The target is the endoribonuclease YbeY from Chlamydiia.

Target sequence: MIINVFDQQESLKFSLDQLDPLVEQVLQEENRTCDEVSVYFVDTPTISNLHLEYFDDGSTTDCISFPLDEEDDSPYRVLGDVFICPETAIHYAQAHNLDPYEEATLYLVHGLLHLMGYDDIEEEDQREMRQAEQRHMNRLKDLNLCLKPL

Starting minibinder: NDEYLEIYEELKEIYEKLAENASEEDARQLKKIRKLLKTAKVFFRLIDDDRLREAAKVIVRRVKHLVEQIDSDDDDLEEAIEELKEILERLAQ

Predicted structure:
Amino acid sequence: MIINVFDQQESLKFSLDQLDPLVEQVLQEENRTCDEVSVYFVDTPTISNLHLEYFDDGSTTDCISFPLDEEDDSPYRVLGDVFICPETAIHYAQAHNLDPYEEATLYLVHGLLHLMGYDDIEEEDQREMRQAEQRHMNRLKDLNLCLKPL
Amino acid sequence: NDEYLEIYEELKEIYEKLAENASEEDARQLKKIRKLLKTAKVFFRLIDDDRLREAAKVIVRRVKHLVEQIDSDDDDLEEAIEELKEILERLAQ
């Protein structure tokens, strides 16, 4: 599996070496396999422009997920793309007296769960998403795999 | 960024040729390529010069893998694929 990691933003400082074991753990816990997945850490102007380009809505957001995995006939399976805005995680964590590194980790877990078919439109789906998020965050904390400062 | 945006416009033109000549069987791969081109447009416009080469490498890797999955018997489609590959090699430099 190829895990592409790109960090464009400067708001949250962490080593990109942390990403492979984190992403691998989340996929392994879900019994999911793929050949490629991509994770992008971007600033607020960038995520707002991606939001505009994809959804005709230039408002900022915490993350964007693009599921790309097609069943059965694909010889090369691309799980999809996750775009995360750590500045949004920092602002939320400051407002709620939370750890911004844990909040950014939660955004990544949320994005990966979307790539794997979780949804949060209907109320029942929202409960499944929150339960999965909590399960993964607990596991990542136990394994010391959450994002952490340099 | 201006050099990368010029290359993006070349990629967009070639994508349009791919889309015109592709079969319905290739539509999934073309959809994924189109999404990557939208990402490239935003990245090449907004990412600082220090990181543009790295951003370009990620996009080139992704497009190259997707293009290799296009299975075509159409001569016009094969020509467009080869043009795209040439541009991707320039972008990775």
């Amino acid at each position: 599996m190829i895990i592409n990691v790109f960090d464009q933003q400067e708001s949250l400082k962490f080593s990109l070496d942390q990403l492979d074991p984190l992403v691998e753990q989340v996929l392994q816990e879900e019994n999911r396999t793929c050949d490629e997945v991509s994770v992008y850490f971007v600033d607020t102007p960038t995520i707002s422009n991606l939001h505009l380009e994809y959804f005709d809505d230039g408002s900022t957001t915490d993350c964007i997920s693009f599921p790309l995995d097609e069943e059965d006939d694909s010889p090369y399976r691309v799980l999809g793309d996750v775009f995360i805005c750590p500045e949004t995680a920092i602002h939320y964590a400051q407002a709620h007296n939370l750890d911004p590194y844990e909040e950014a980790t939660l955004y990544l877990v949320h994005g990966l769960l979307h790539l794997m078919g979780y949804d949060d439109i209907e109320e029942e789906d929202q409960r499944e998403m929150r339960q999965a998020e909590q399960r993964h965050m607990n596991r990542l904390k136990d394994l010391n795999l959450c994002l952490k400062p340099l | 960024n201006d050099e990368y945006l010029e290359i993006y416009e070349e990629l967009k033109e070639i994508y349009e040729k791919l889309a015109e000549n592709a079969s319905e069987e290739d539509a999934r791969q073309l959809k994924k390529i189109r999404k990557l081109l939208k990402t490239a447009k935003v990245f090449f416009r907004l990412i600082d010069d220090d990181r543009l080469r790295e951003a370009a490498k990620v996009i080139v890797r992704r497009v190259k893998h997707l293009v290799e999955q296009i299975d075509s018997d159409d001569d016009d489609l094969e020509e467009a694929i080869e043009e795209l590959k040439e541009i991707l090699e320039r972008l990775a430099q």

All structures and effects described here come from computation, not from experiment.

The first mutant combines F43→L in binder helix 2 with R51→Q in helix 3, and its predicted affinity is higher. F43 lies against the target's F6, Y40, V42, T46 and F83, whereas leucine keeps only Y40 and F83. Q51 gives up arginine's salt bridge to target E10, but rests on F6 and hydrogen-bonds to Q8 and the D7 backbone. Either change could be responsible, and both go into the current lead.

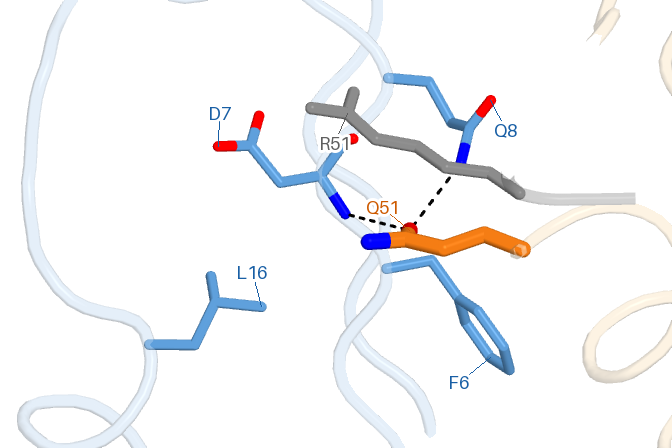
R51→Q near target F6, D7 and Q8, with the old side chain gray, the new one orange and target residues blue. Only one of the repeated predictions is pictured each time, with dashes for its possible hydrogen bonds; the text goes by what most predictions agree on, which may be fewer bonds.

With E54→A in helix 3, predicted affinity decreases. Glutamate and alanine both merely graze target F6, so the local contacts do not explain the drop, although binder R28 and L46 lose their packing on target E71 and N49. E54 stays.

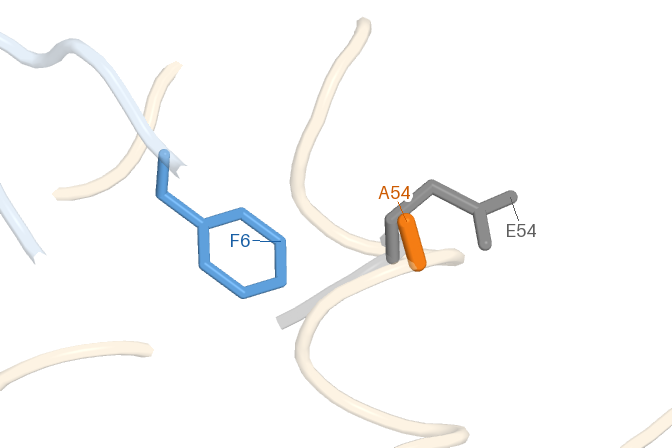
E54→A beside target F6.

R45→H in helix 2 together with R62→S in helix 3 is strongly disfavored by the calculation. In the lead, R45 hydrogen-bonds to target N49, while R62 pairs with E36 and D81, hydrogen-bonds to S38 and leans on V78. The mutant cannot be placed reliably on the target. Removing a positive charge from between two carboxylates is a plausible cause, though the histidine may contribute.

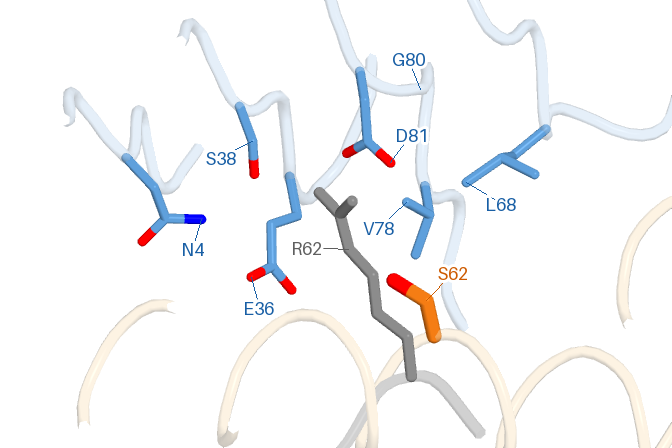
R62→S with target E36, S38, V78 and D81.

Two changes in helix 3, A55→P and L66→F, give a much higher predicted affinity. Proline keeps alanine's contact with target F6 and adds Y40, while phenylalanine reaches target V78 from a position where leucine has no stable partner. Both extend nonpolar contact, which probably outweighs binder Q51 trading its earlier hydrogen bonds for one from its backbone to target Q8. The pair joins the current lead.

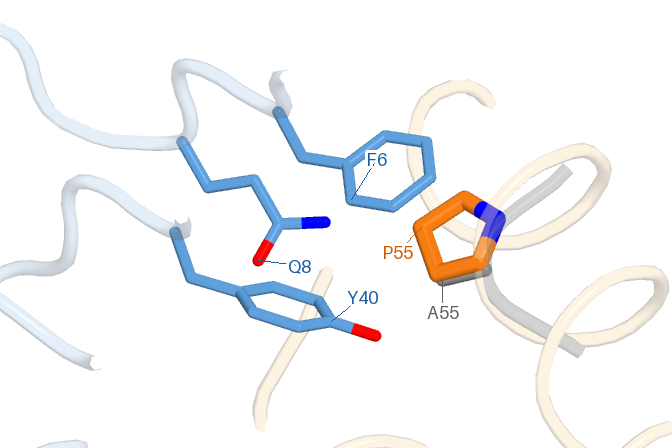
A55→P with target F6, Q8 and Y40.

Predicted affinity falls sharply with K38→L and K41→L in helix 2. K38 lies along target E53 and Y54, and leucine retains only Y54. K41 forms a salt bridge with E53, whereas L41 finds no lasting contact. Leaving this helical glutamate without its charge partner is the likely cost, and the lead keeps both lysines.

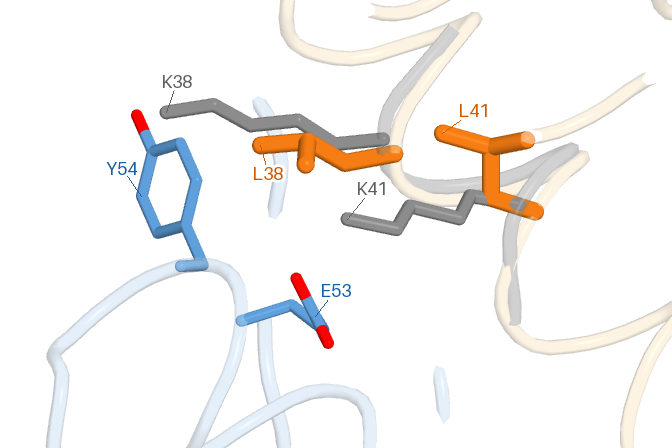
K38→L and K41→L opposite target E53 and Y54.

V42→H with L46→S, also in helix 2, leaves predicted affinity about the same. Valine touches N49, L50 and E53 on the target helix, and histidine only E53. Serine meets N49 and L50 in place of leucine's T46 and N49. Further along, binder K32 lets go of target L68 while K31 gains a salt bridge to E70, so losses and gains may cancel. Neither change is kept.

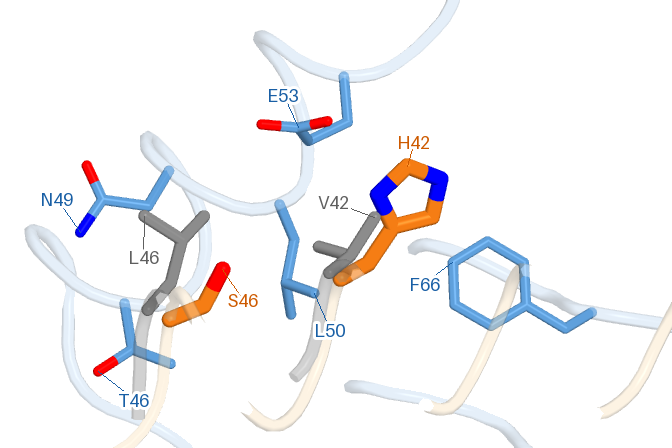
V42→H and L46→S with target T46, N49, L50 and E53.

The calculation is essentially indifferent to Q51→E in helix 3. Both residues hydrogen-bond to target Q8 through their own backbone, which presumably makes the swap from amide to carboxylate unimportant. The lead retains Q51.

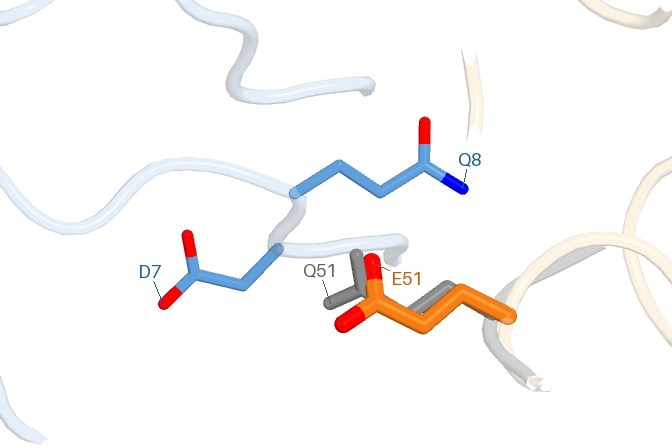
Q51→E next to target D7 and Q8.

V42→I in helix 2 lowers predicted affinity considerably. The side chain's contacts shift from target N49, L50 and E53 to L50, E53 and Y54, while binder K35 loses its packing on Y54 and T39 loses F83. Since histidine is tolerated here, at least alongside S46, size alone is a poor explanation. The longer branch of isoleucine may instead disturb how the two helices sit together. Valine stays.

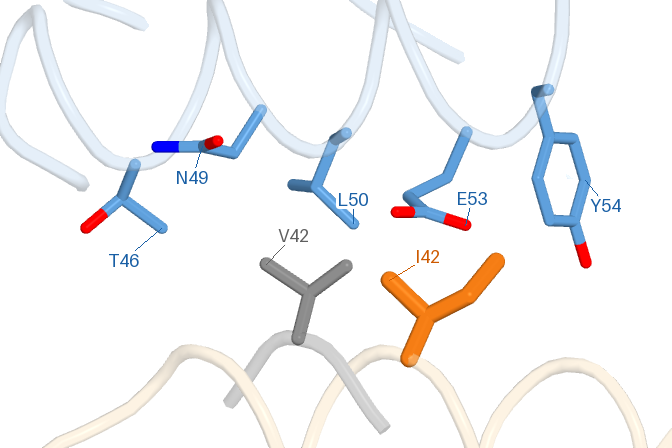
V42→I against target N49, L50, E53 and Y54.

Pairing K38→L with L43→Y in helix 2 has little effect on predicted affinity. This time L38 preserves the lysine's packing on both target E53 and Y54. Tyrosine keeps Y40 and exchanges F83 for target Q8, V42 and T46, with a hydrogen bond to Q8. The lead is unchanged, but the result points toward K41 as the more important loss in the double leucine mutant.

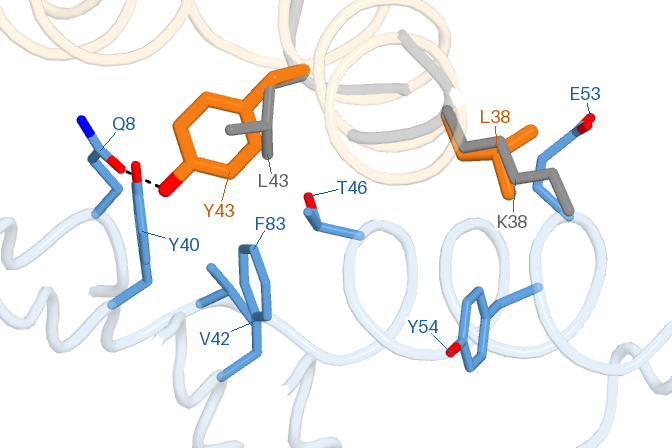
L43→Y and K38→L with target Q8, Y40, V42, T46, E53, Y54 and F83.

The mutant carrying L43→A in helix 2 and P55→N in helix 3 has a far lower predicted affinity. Alanine falls short of target Y40 and F83, which leucine covers. Asparagine still touches F6 but replaces proline's packing on Y40 with a hydrogen bond. Both changes take nonpolar surface away from the aromatic face of the target's sheet, probably to the design's cost, and both are dropped.

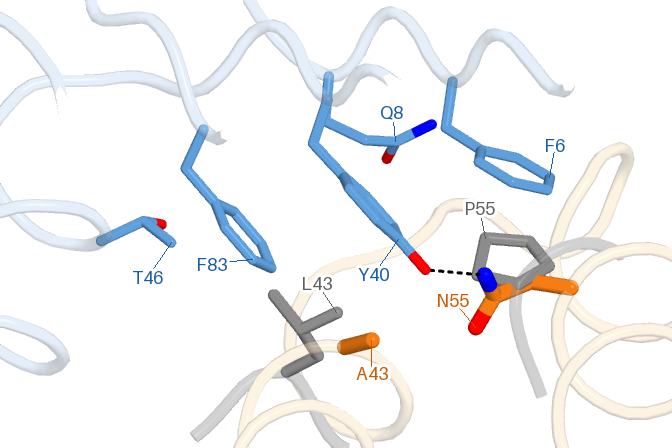
P55→N and L43→A over target F6, Y40 and F83.

K32→E and L46→M, both in helix 2, are heavily disfavored by the calculation. K32 holds a target loop, packing on L68, hydrogen-bonding to its backbone and pairing with D72. Glutamate hydrogen-bonds to S74 instead and brings a negative charge close to D72. Methionine shifts from leucine's T46 and N49 to target N49, L50 and E53. Charge repulsion is the readiest explanation, although the two changes are not separated.

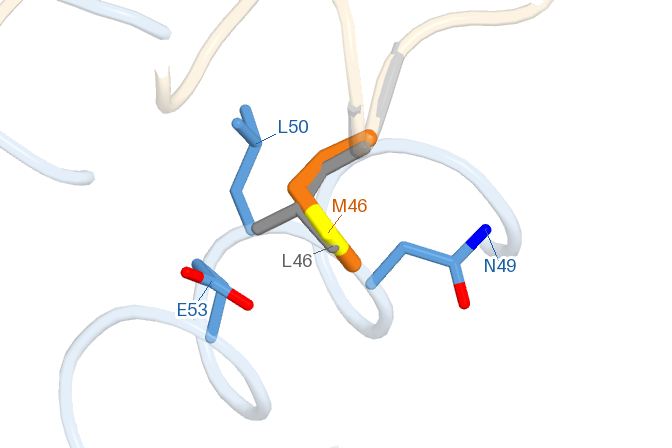
L46→M beside target N49, L50 and E53.

With K35→I in helix 2, predicted affinity increases. The lysine lies against target Y54 and L68, hydrogen-bonds to Y54 and the P67 backbone, and pairs with E70. Isoleucine gives up all these polar interactions and nestles among target Y54, F66 and L68. This hydrophobic cluster appears to suit a branched aliphatic side chain better than a charged one, and I35 enters the current lead.

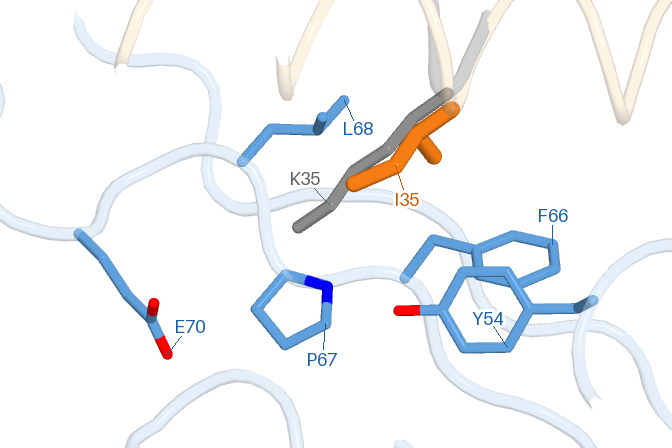
K35→I among target Y54, F66, P67, L68 and E70.

Combining R28→Q in helix 2 with I59→K in helix 3 brings a large decrease in predicted affinity. R28 grips target E71 with a salt bridge and a hydrogen bond to its backbone, whereas glutamine only rests on P75. I59 hardly reaches target Y40, and lysine gains bonds to S38 and D81, but binder K32 loses its salt bridge to D72. A weaker hold on the acidic loop may be the cause, or K59 may compete with binder R62 for the same partners. The lead stands.

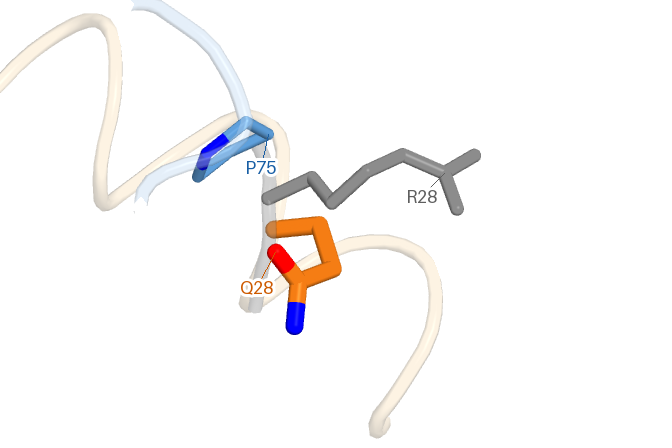
R28→Q near target P75.

Predicted affinity is also much lower for K32→Q with L43→F in helix 2. Glutamine still touches target L68 and hydrogen-bonds to E70, but loses the D72 salt bridge and the hydrogen bond to the L68 backbone. The restored phenylalanine adds target T46 and L50 to leucine's Y40 and F83, without rescuing the design. Both mutants that replace K32 fare badly, suggesting that its charge matters, though each carries a second change. Neither substitution is adopted.

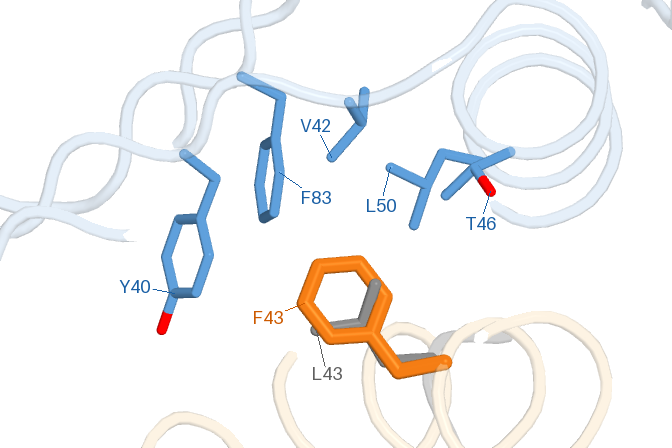
L43→F with target Y40, T46, L50 and F83.

K41→R in helix 2 with Q51→E in helix 3 makes no appreciable difference to predicted affinity. Arginine maintains the salt bridge to target E53, though not the lysine's packing, and E51 again binds Q8 through its backbone. Either basic residue seems to serve at position 41, and the lead remains as it is.

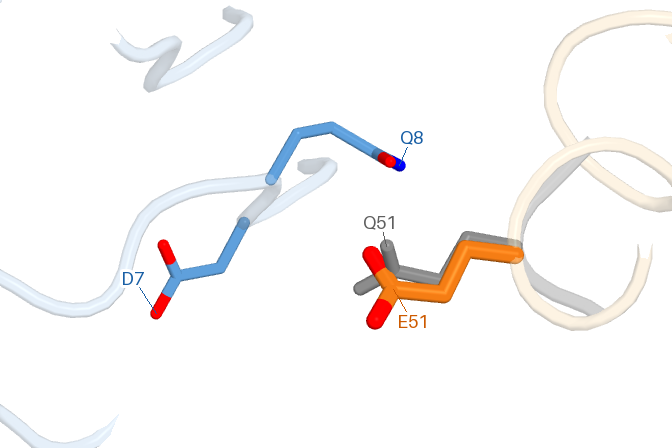
Q51→E alongside target D7 and Q8.

T39→I in helix 2 together with R62→K in helix 3 is favored by the calculation. Threonine touches only target F83, while isoleucine also reaches F66 and D81. Lysine gives up arginine's salt bridge to E36 but keeps D81, S38 and V78. Fuller hydrophobic packing with the positive charge preserved would account for the gain, although neither change is tested alone. Both are carried forward.

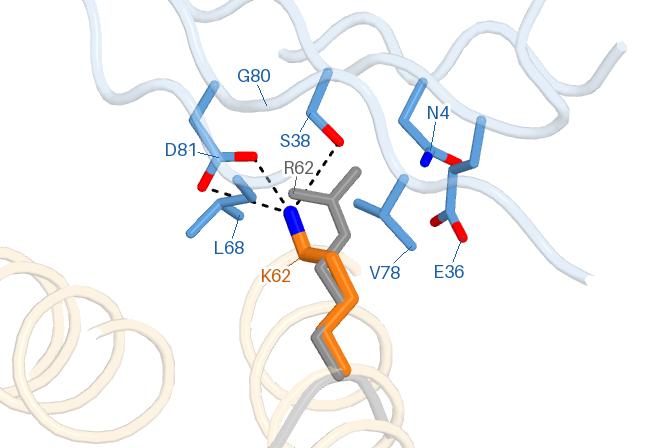
R62→K with target E36, S38, V78 and D81.

This mutant is the best design of the run, with a confidently modelled interface and a predicted affinity far above that of the start. It carries K35→I, T39→I, F43→L, R51→Q, A55→P, R62→K and L66→F.

Final sequence: NDEYLEIYEELKEIYEKLAENASEEDARQLKKIRILLKIAKVLFRLIDDDQLREPAKVIVRKVKHFVEQIDSDDDDLEEAIEELKEILERLAQ

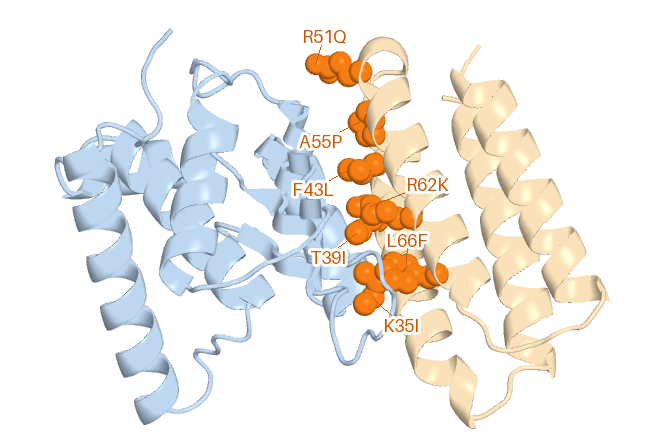
The final complex, with the target pale blue, the binder pale orange and the side chains that differ from the start as orange spheres.

For this target, the predictions favor a hydrophobic center bordered by positive charges. On binder helix 2, I35 and I39 cover target Y54, F66, L68 and F83, L43 covers Y40 and F83, and V42 fits against the target helix around L50. On helix 3, P55 sits on target F6 and F66 meets L68 and V78. Around this center, the calculation prefers basic side chains at binder positions 28 and 32 for the loop residues E71 and D72, at 41 for E53, and at 62 for D81. Position 51 accepts glutamine or glutamate, and 38 appears to tolerate leucine.

The clearest changes to avoid, each disfavored on its own, are isoleucine at 42 and alanine at 54. With less certainty, because the evidence comes from paired changes, the predictions also argue against removing or reversing the bordering positive charges, and against stripping nonpolar surface from positions 43 and 55.